The target is a bacterial BsuBI/PstI restriction endonuclease domain-containing protein.

Target sequence: MPDVIVYDPSRNWILLIEAVTSAGPIDGKRRKELKDLFKNDTAGLVFVTAFSDRKTMRRFLDQISWETEVWIADNPDHIIHFDGERFLGPYPDTQPT

Starting minibinder: DSVIIRSKEDALKYMEKIFKMEINEEKKIGLGAILFYVMAELSRDPKLKRKKRKKFKKLVRLYRKFLKGDKKALEDFKNAFKDILKN

Backbone model:
Amino acid sequence: MPDVIVYDPSRNWILLIEAVTSAGPIDGKRRKELKDLFKNDTAGLVFVTAFSDRKTMRRFLDQISWETEVWIADNPDHIIHFDGERFLGPYPDTQPT
Amino acid sequence: DSVIIRSKEDALKYMEKIFKMEINEEKKIGLGAILFYVMAELSRDPKLKRKKRKKFKKLVRLYRKFLKGDKKALEDFKNAFKDILKN
């Protein structure tokens, strides 16, 4: 089971949060394990690895699974998306004119 | 065991538990989980008022002060968290 589970009822999302202390980030194997664990749930799943700082995250960069999220406690108001398949497009302040 | 936050009530109970903990990595991660919950709450409504986003920025500043060793920021963090949930 992950360290923290947050449910968002308005969007029917389960956020599965692993804090990196001794076990490492959500890699491809862990993502599959978590997906299988919640396979009978109707909610959408969001996979989050939490790090203390960017330096710690950098040590594990090559293990972080695509299609997961990264949160860094030193930058608590931002999420790093490991999407990888396509550009998300411009942010609102740089949209085409 | 997992920390499970399914509601505002769960988050408030968890905040009280964390508030009483000794200052360690588990407490810092727990306060981060509270921030994550608030971010998720704010993202639920795309029409969310600017006032709530300013309250979240205050909560982030208090969290950062706590991480830097300002123990008094914890009480302010708890109060700011409760305030942002009232709306």

Every structure, gain, loss and tie described here is a computational estimate rather than a measurement.

What happens if we mutate I to Y at position 5 of the binder? This strand residue pairs its backbone with target I5 and Y7 and rests against target V6. The design ranks far worse than the start, which remains the current lead. No reliable binding pose emerges, perhaps because the ring is too bulky to let the strands pair.

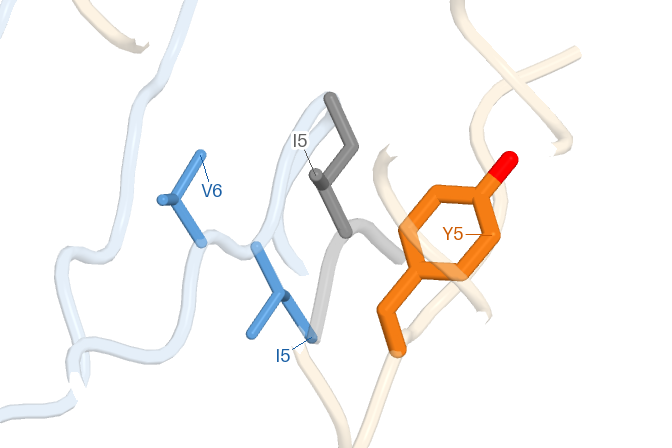
I to Y at position 5, overlaid on the earlier pose, with the old side chain gray, the new one orange, and target I5 and V6 blue. The close-ups each come from a single predicted structure, whose polar contacts are dashed; a bond that most other predictions lack is treated as absent in the text.

How about A to Y at position 40 with R to Q at position 64? In the binder's second helix, A40 makes a backbone hydrogen bond to target R11; in its third, R64 forms a salt bridge with target D77. This design ranks better and becomes the current lead. Y40 lies against target D8 and L15 and hydrogen-bonds to D8, while Q64 bonds to the backbone of target D74. Binder S43 loses its bond to target R11. The tyrosine plausibly fills unused space, though neither mutation is tested alone.

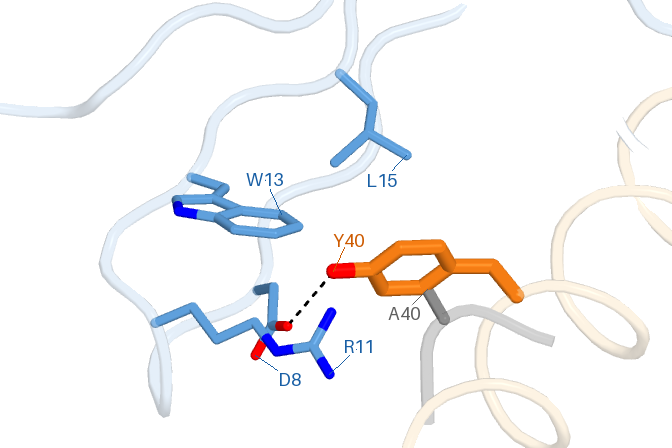
A to Y at position 40, with target D8, R11, W13 and L15.

What do you expect from V to I at position 3 plus F to D at position 36? Binder V3 pairs with target D3 and I5, and F36, in the second helix, sits among target L15, I17, V48 and W71. The pair ranks far worse, with no dependable pose. Putting a charge into that hydrophobic patch is probably costly, although the strand mutation may contribute.

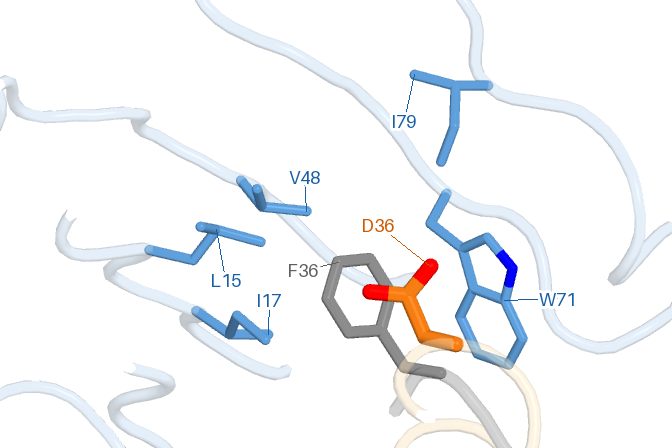
F to D at position 36, with target L15, I17, V48, W71 and I79.

What if we combine Y to F at position 40 with K to E at position 57? Binder Y40 hydrogen-bonds to target D8, whereas K57, in the third helix, has no consistent partner. The result ranks worse. F40 touches target V6, D8 and L15 but cannot make the hydrogen bond, and binder Q64 loses its bond to target D74. The hydroxyl may well matter, but the charge reversal could too.

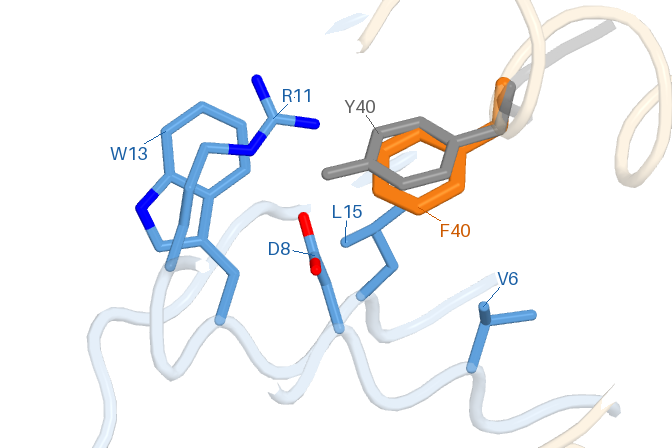
Y to F at position 40, with target V6, D8, R11, W13 and L15.

How does L to W at position 35 fare? This second-helix leucine leans on target W71 and P76. The design ranks far worse. Tryptophan reaches the same residues, but the binder shifts and its Q64 bond to target D74 disappears, suggesting that the larger ring displaces the helix.

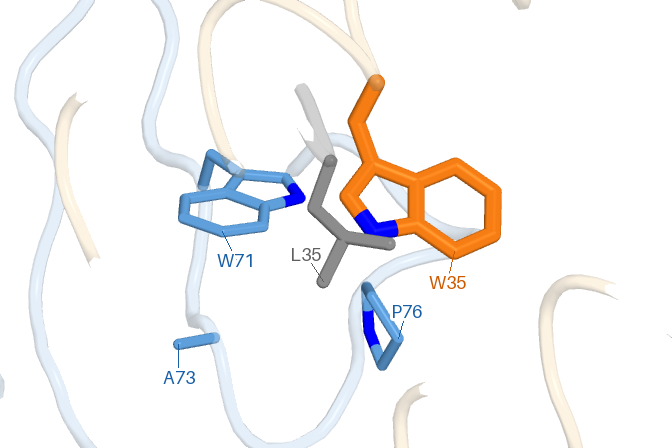
L to W at position 35, with target W71, A73 and P76.

And G to L at position 32, a turn earlier on that helix? The glycine only grazes target W71. This mutation ranks better and joins the current lead. The pose adjusts, and L32 meets target A50, F51 and S52. Binder I5 gains target V4 and binder I29 gains target D3 and T21, while the links from M39 to target D77 and from Q64 to target D74 go. Leucine likely helps by covering surface that glycine leaves bare.

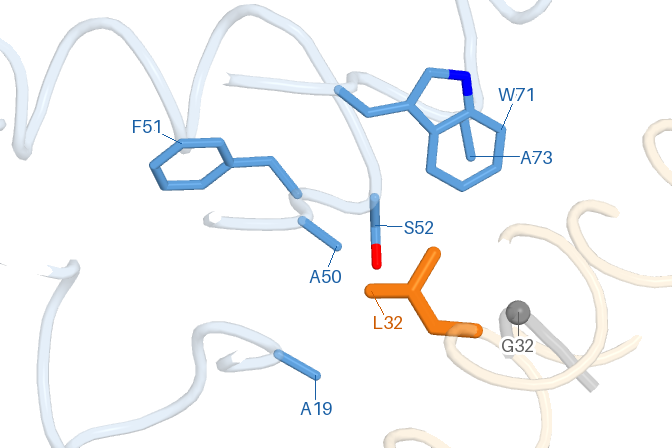
G to L at position 32, with target A19, A50, F51, S52, W71 and A73.

Where do M to I at position 39 and Y to K at position 40 take us? Binder M39 touches target W71, and Y40 covers target D8 and L15. Together they rank far worse. The binder adopts a different pose, with I39 lacking a stable contact and K40 forming a salt bridge to target D77. That charge pair apparently cannot replace the lost packing.

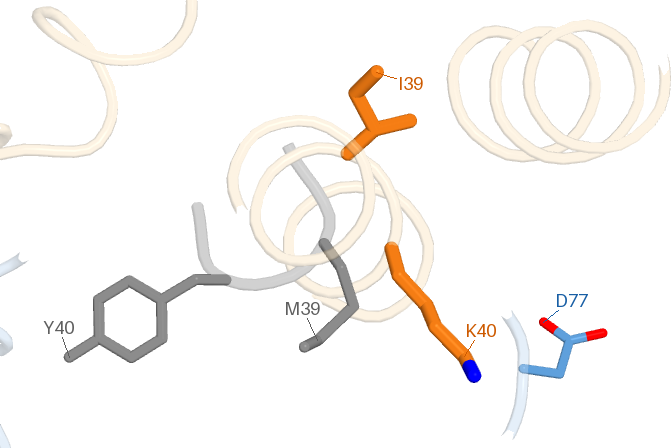
Y to K at position 40 and M to I at position 39, with target D77 and the old binder overlaid on the new pose.

What about I to V at position 5 with A to V at position 33? Both original residues, one on the strand and one on the second helix, touch target V4. The design ranks far worse and cannot be placed with confidence. Packing around V4 may tolerate little change in size, though we cannot tell which mutation is responsible.

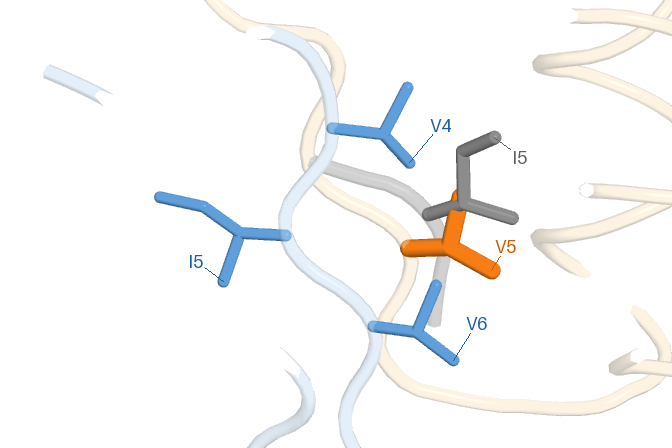
I to V at position 5, with target V4, I5 and V6.

Suppose A to V at position 33 comes with F to A at position 36 instead? Binder A33 contacts target V4, and F36 occupies the hydrophobic patch. This also ranks far worse. In a shifted pose, V33 meets target W71, A36 has no lasting contact, and binder V3 loses its strand pairing. Removing the ring probably takes away an anchor, and valine may add crowding.

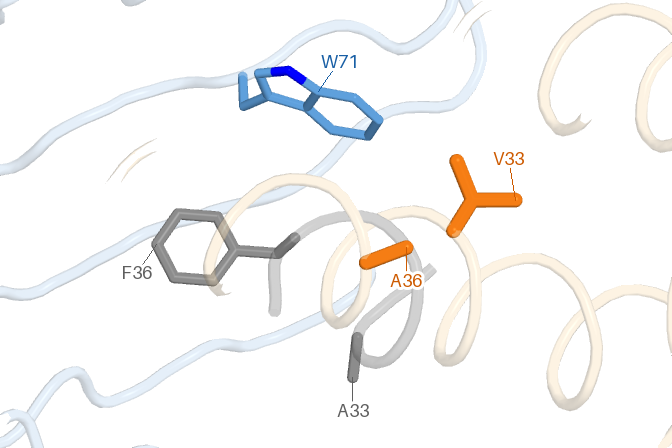
F to A at position 36 and A to V at position 33, with target W71 and the old binder overlaid on the new pose.

What does I to F at position 29 do? This second-helix isoleucine touches target D3, A19 and T21. The mutant ranks far worse. F29 contacts target D3, V4 and A19, while binder I5 loses target V4 and binder R44 loses its packing against target D8. The ring may be intruding on the neighbouring strand's space.

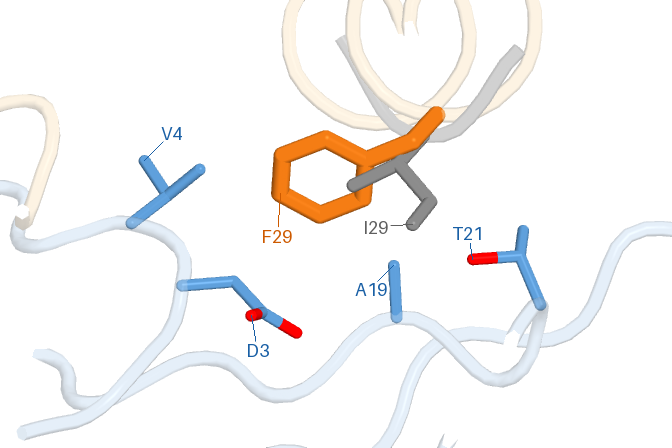
I to F at position 29, with target D3, V4, A19 and T21.

How would you rank I to W at position 5 with F to Y at position 36? Binder I5 pairs with the target strand beside V4, and F36 faces target L15, I17, V48 and W71. It ranks far worse, and no convincing pose appears. Tryptophan may crowd the strand, and the added hydroxyl may be hard to bury.

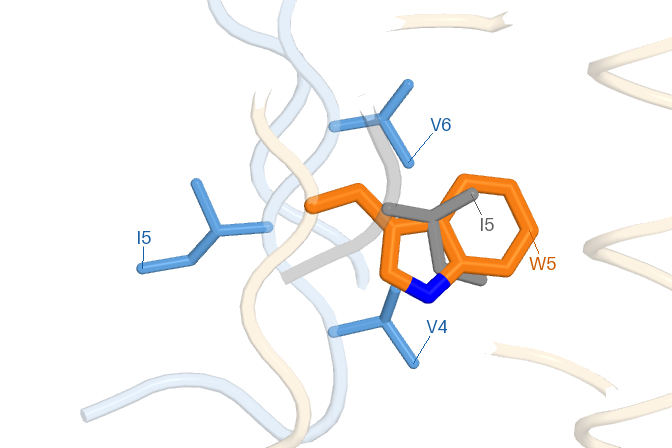
I to W at position 5, with target V4, I5 and V6.

What follows from R to K at position 6 and R to V at position 44? The binder's loop residue R6 just brushes target Y7, while R44, on the second helix, makes a salt bridge with target D8 and a hydrogen bond to S10. The design ranks about the same, so the current lead stays. K6 still skims target Y7, V44 rests on target R11, and binder L32 gains target A19. The arginine's polar contacts seem dispensable, or else new packing offsets their loss.

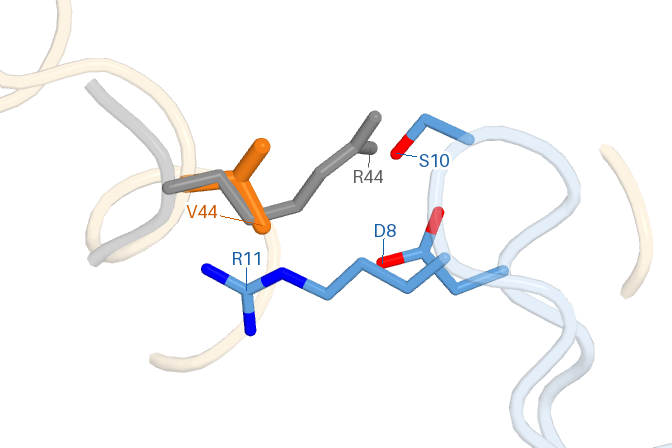
R to V at position 44, with target D8, S10 and R11.

What of E to R at position 25 with F to I at position 36? On the second helix, E25 lightly contacts target T21 and F36 spans the hydrophobic patch. This combination ranks far worse. R25 finds no regular partner, I36 retains only target W71, and the shifted binder loses the backbone bond from its I5 to target Y7. Being hydrophobic may not be enough at position 36.

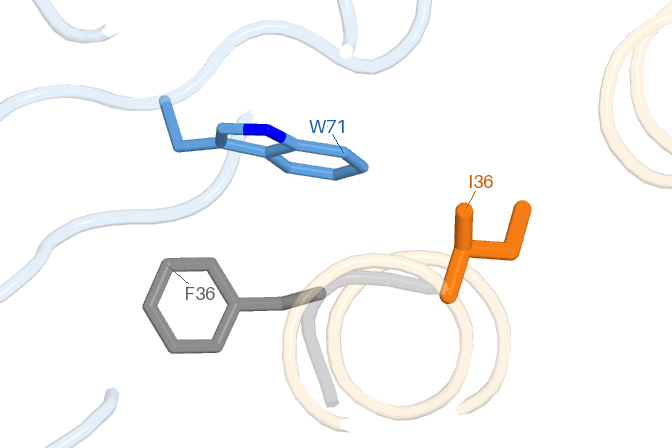
F to I at position 36, with target W71 and the old binder overlaid on the new pose.

How do F to R at position 36 and F to M at position 56 compare? The first ring sits in that same patch, and the second, on the third helix, touches target P76. The design ranks far worse, without a trustworthy pose. As with aspartate, burying a charge is the likely problem, though methionine's part is unresolved.

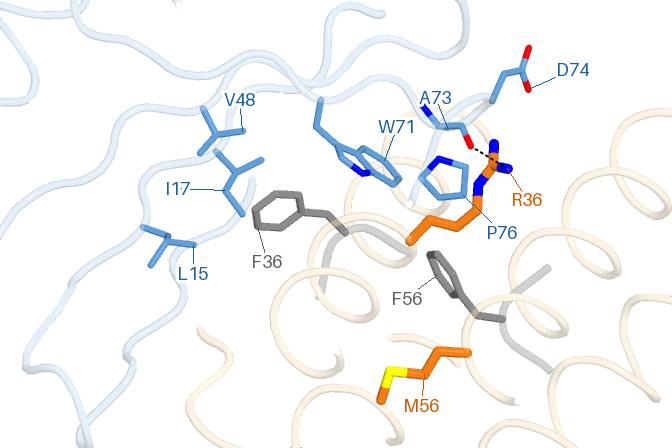
F to R at position 36 and F to M at position 56, with target L15, I17, V48, W71 and P76.

What if L to I at position 35 accompanies F to I at position 36? Both original residues touch target W71, with F36 also reaching target L15, I17 and V48. Again the design ranks far worse. I35 keeps W71, but I36 reaches only I17, and binder I29 loses target A19 and T21. Isoleucine seems unable to match the ring's reach, and adjacent beta-branched residues may also strain the helix.

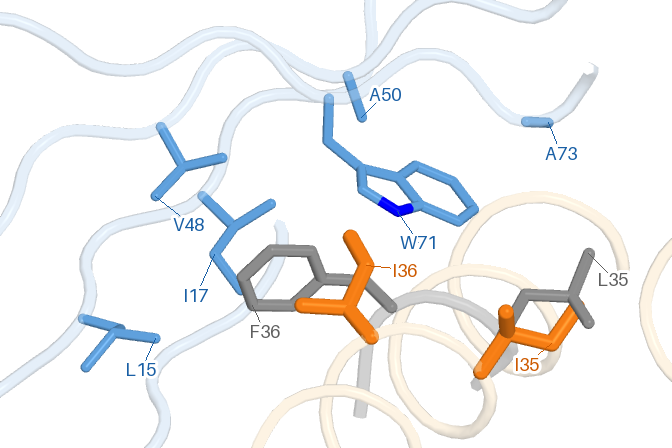
F to I at position 36 and L to I at position 35, with target L15, I17, V48, A50, W71 and A73.

What comes of A to M at position 33 and M to W at position 39? Binder A33 sits against target V4, and M39 against target W71. The pair ranks far worse. The binder moves, leaving M33 only brushing target W71 and A73, and W39 without a steady partner. The extra bulk plausibly unseats the helix.

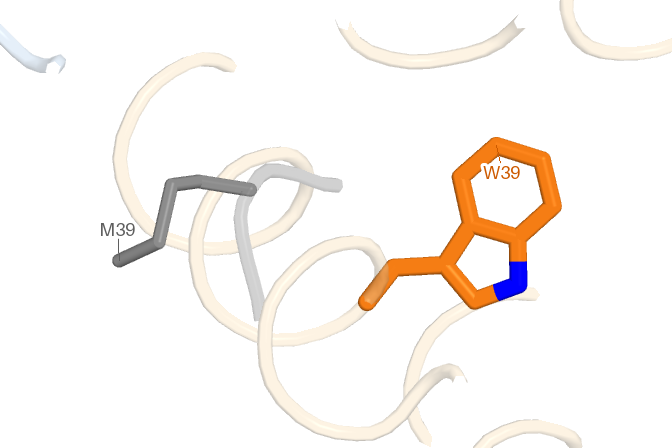
M to W at position 39, with the old binder overlaid on the new pose and no target residue near enough to draw.

Where would you place I to M at position 5 with Y to I at position 40? Binder I5 pairs with target I5 and Y7, and Y40 engages target D8 and L15. This ranks far worse and yields no credible pose. Both the strand and the helix may lose their fit, but there are no contacts to separate the effects.

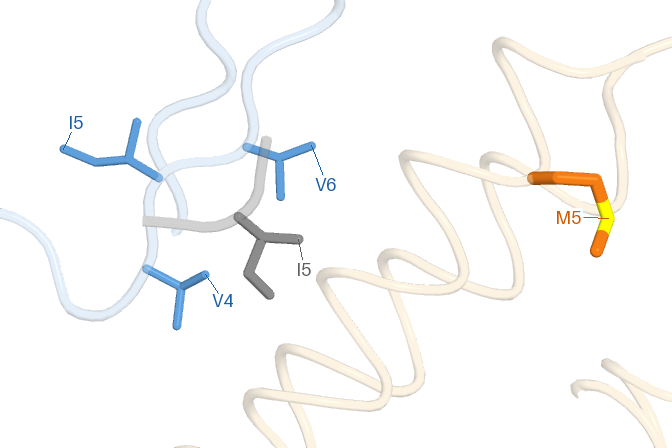
I to M at position 5, overlaid on the earlier pose, with target V4, I5 and V6.

What happens with S to I at position 2? This loop serine hydrogen-bonds to the backbone of target P2 and touches target I5. The design ranks far worse. I2 lies against target M1 and I5 without that bond, and binder I5, I29 and L32 lose target V4, T21 and F51, respectively. The serine's bond may help align the wider interface.

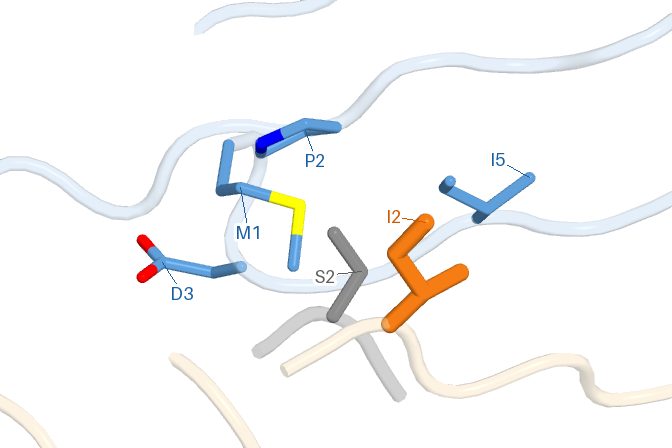
S to I at position 2, with target M1, P2, D3 and I5.

And what about I to T at position 29 with K to L at position 57? In the current lead, I29 touches target D3, A19 and T21, and K57 now forms a salt bridge with target D77. The design ranks better, and both mutations are kept. T29 retains target A19 and hydrogen-bonds to T21, while L57 only skims target P76. Binder Y14, L32 and F56 gain target V4, A19 and W71, respectively. A small polar residue may suit this spot beside the target loop, though the credit cannot be divided.

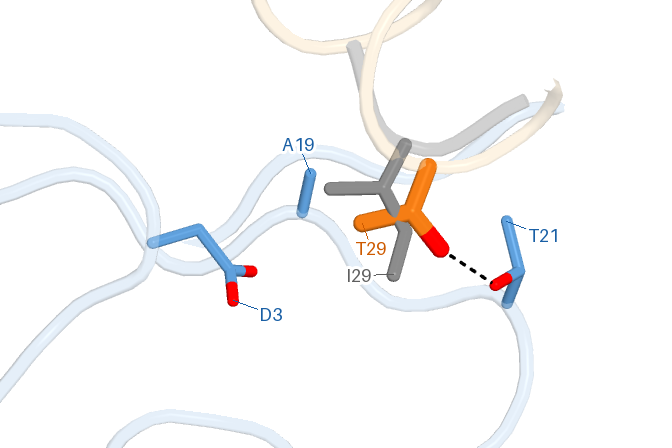
I to T at position 29, with target D3, A19 and T21.

That design is the best overall, ranking far better than the start with a confidently predicted interface. It carries I to T at position 29, G to L at position 32, A to Y at position 40, K to L at position 57 and R to Q at position 64.

Final sequence: DSVIIRSKEDALKYMEKIFKMEINEEKKTGLLAILFYVMYELSRDPKLKRKKRKKFLKLVRLYQKFLKGDKKALEDFKNAFKDILKN

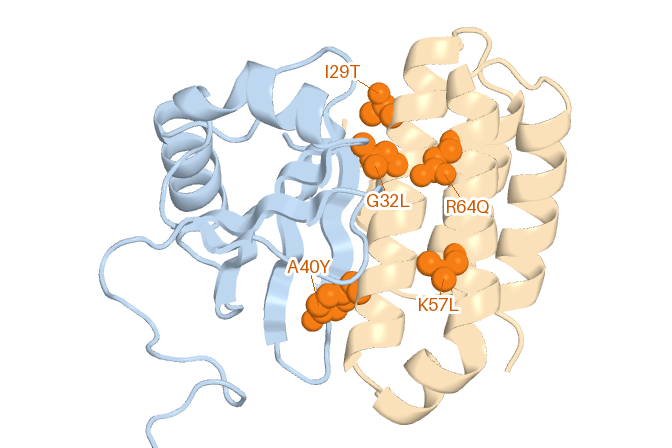
The final complex, with the target pale blue, the binder pale orange and the mutated side chains as orange spheres.

So what does this target want? The predictions favor a binder strand whose V3 and I5 pair with target D3, I5 and Y7, preceded by a hydrogen-bonding serine at position 2. They also favor a helix that sets F36 against target L15, I17, V48 and W71. Every design replacing binder I5 or F36 ranks far worse, although nearly all carry a second mutation.

Along that helix, the preferred residues are leucine at 32 to cover target A50 to S52, tyrosine at 40 to pack and bond at target D8 and, more tentatively, threonine at 29 to bond with target T21. Salt bridges to target D8 and D77 appear replaceable. The predictions argue against large rings at binder positions 5, 29 and 35, against enlarging A33, and against a charged or smaller residue at 36.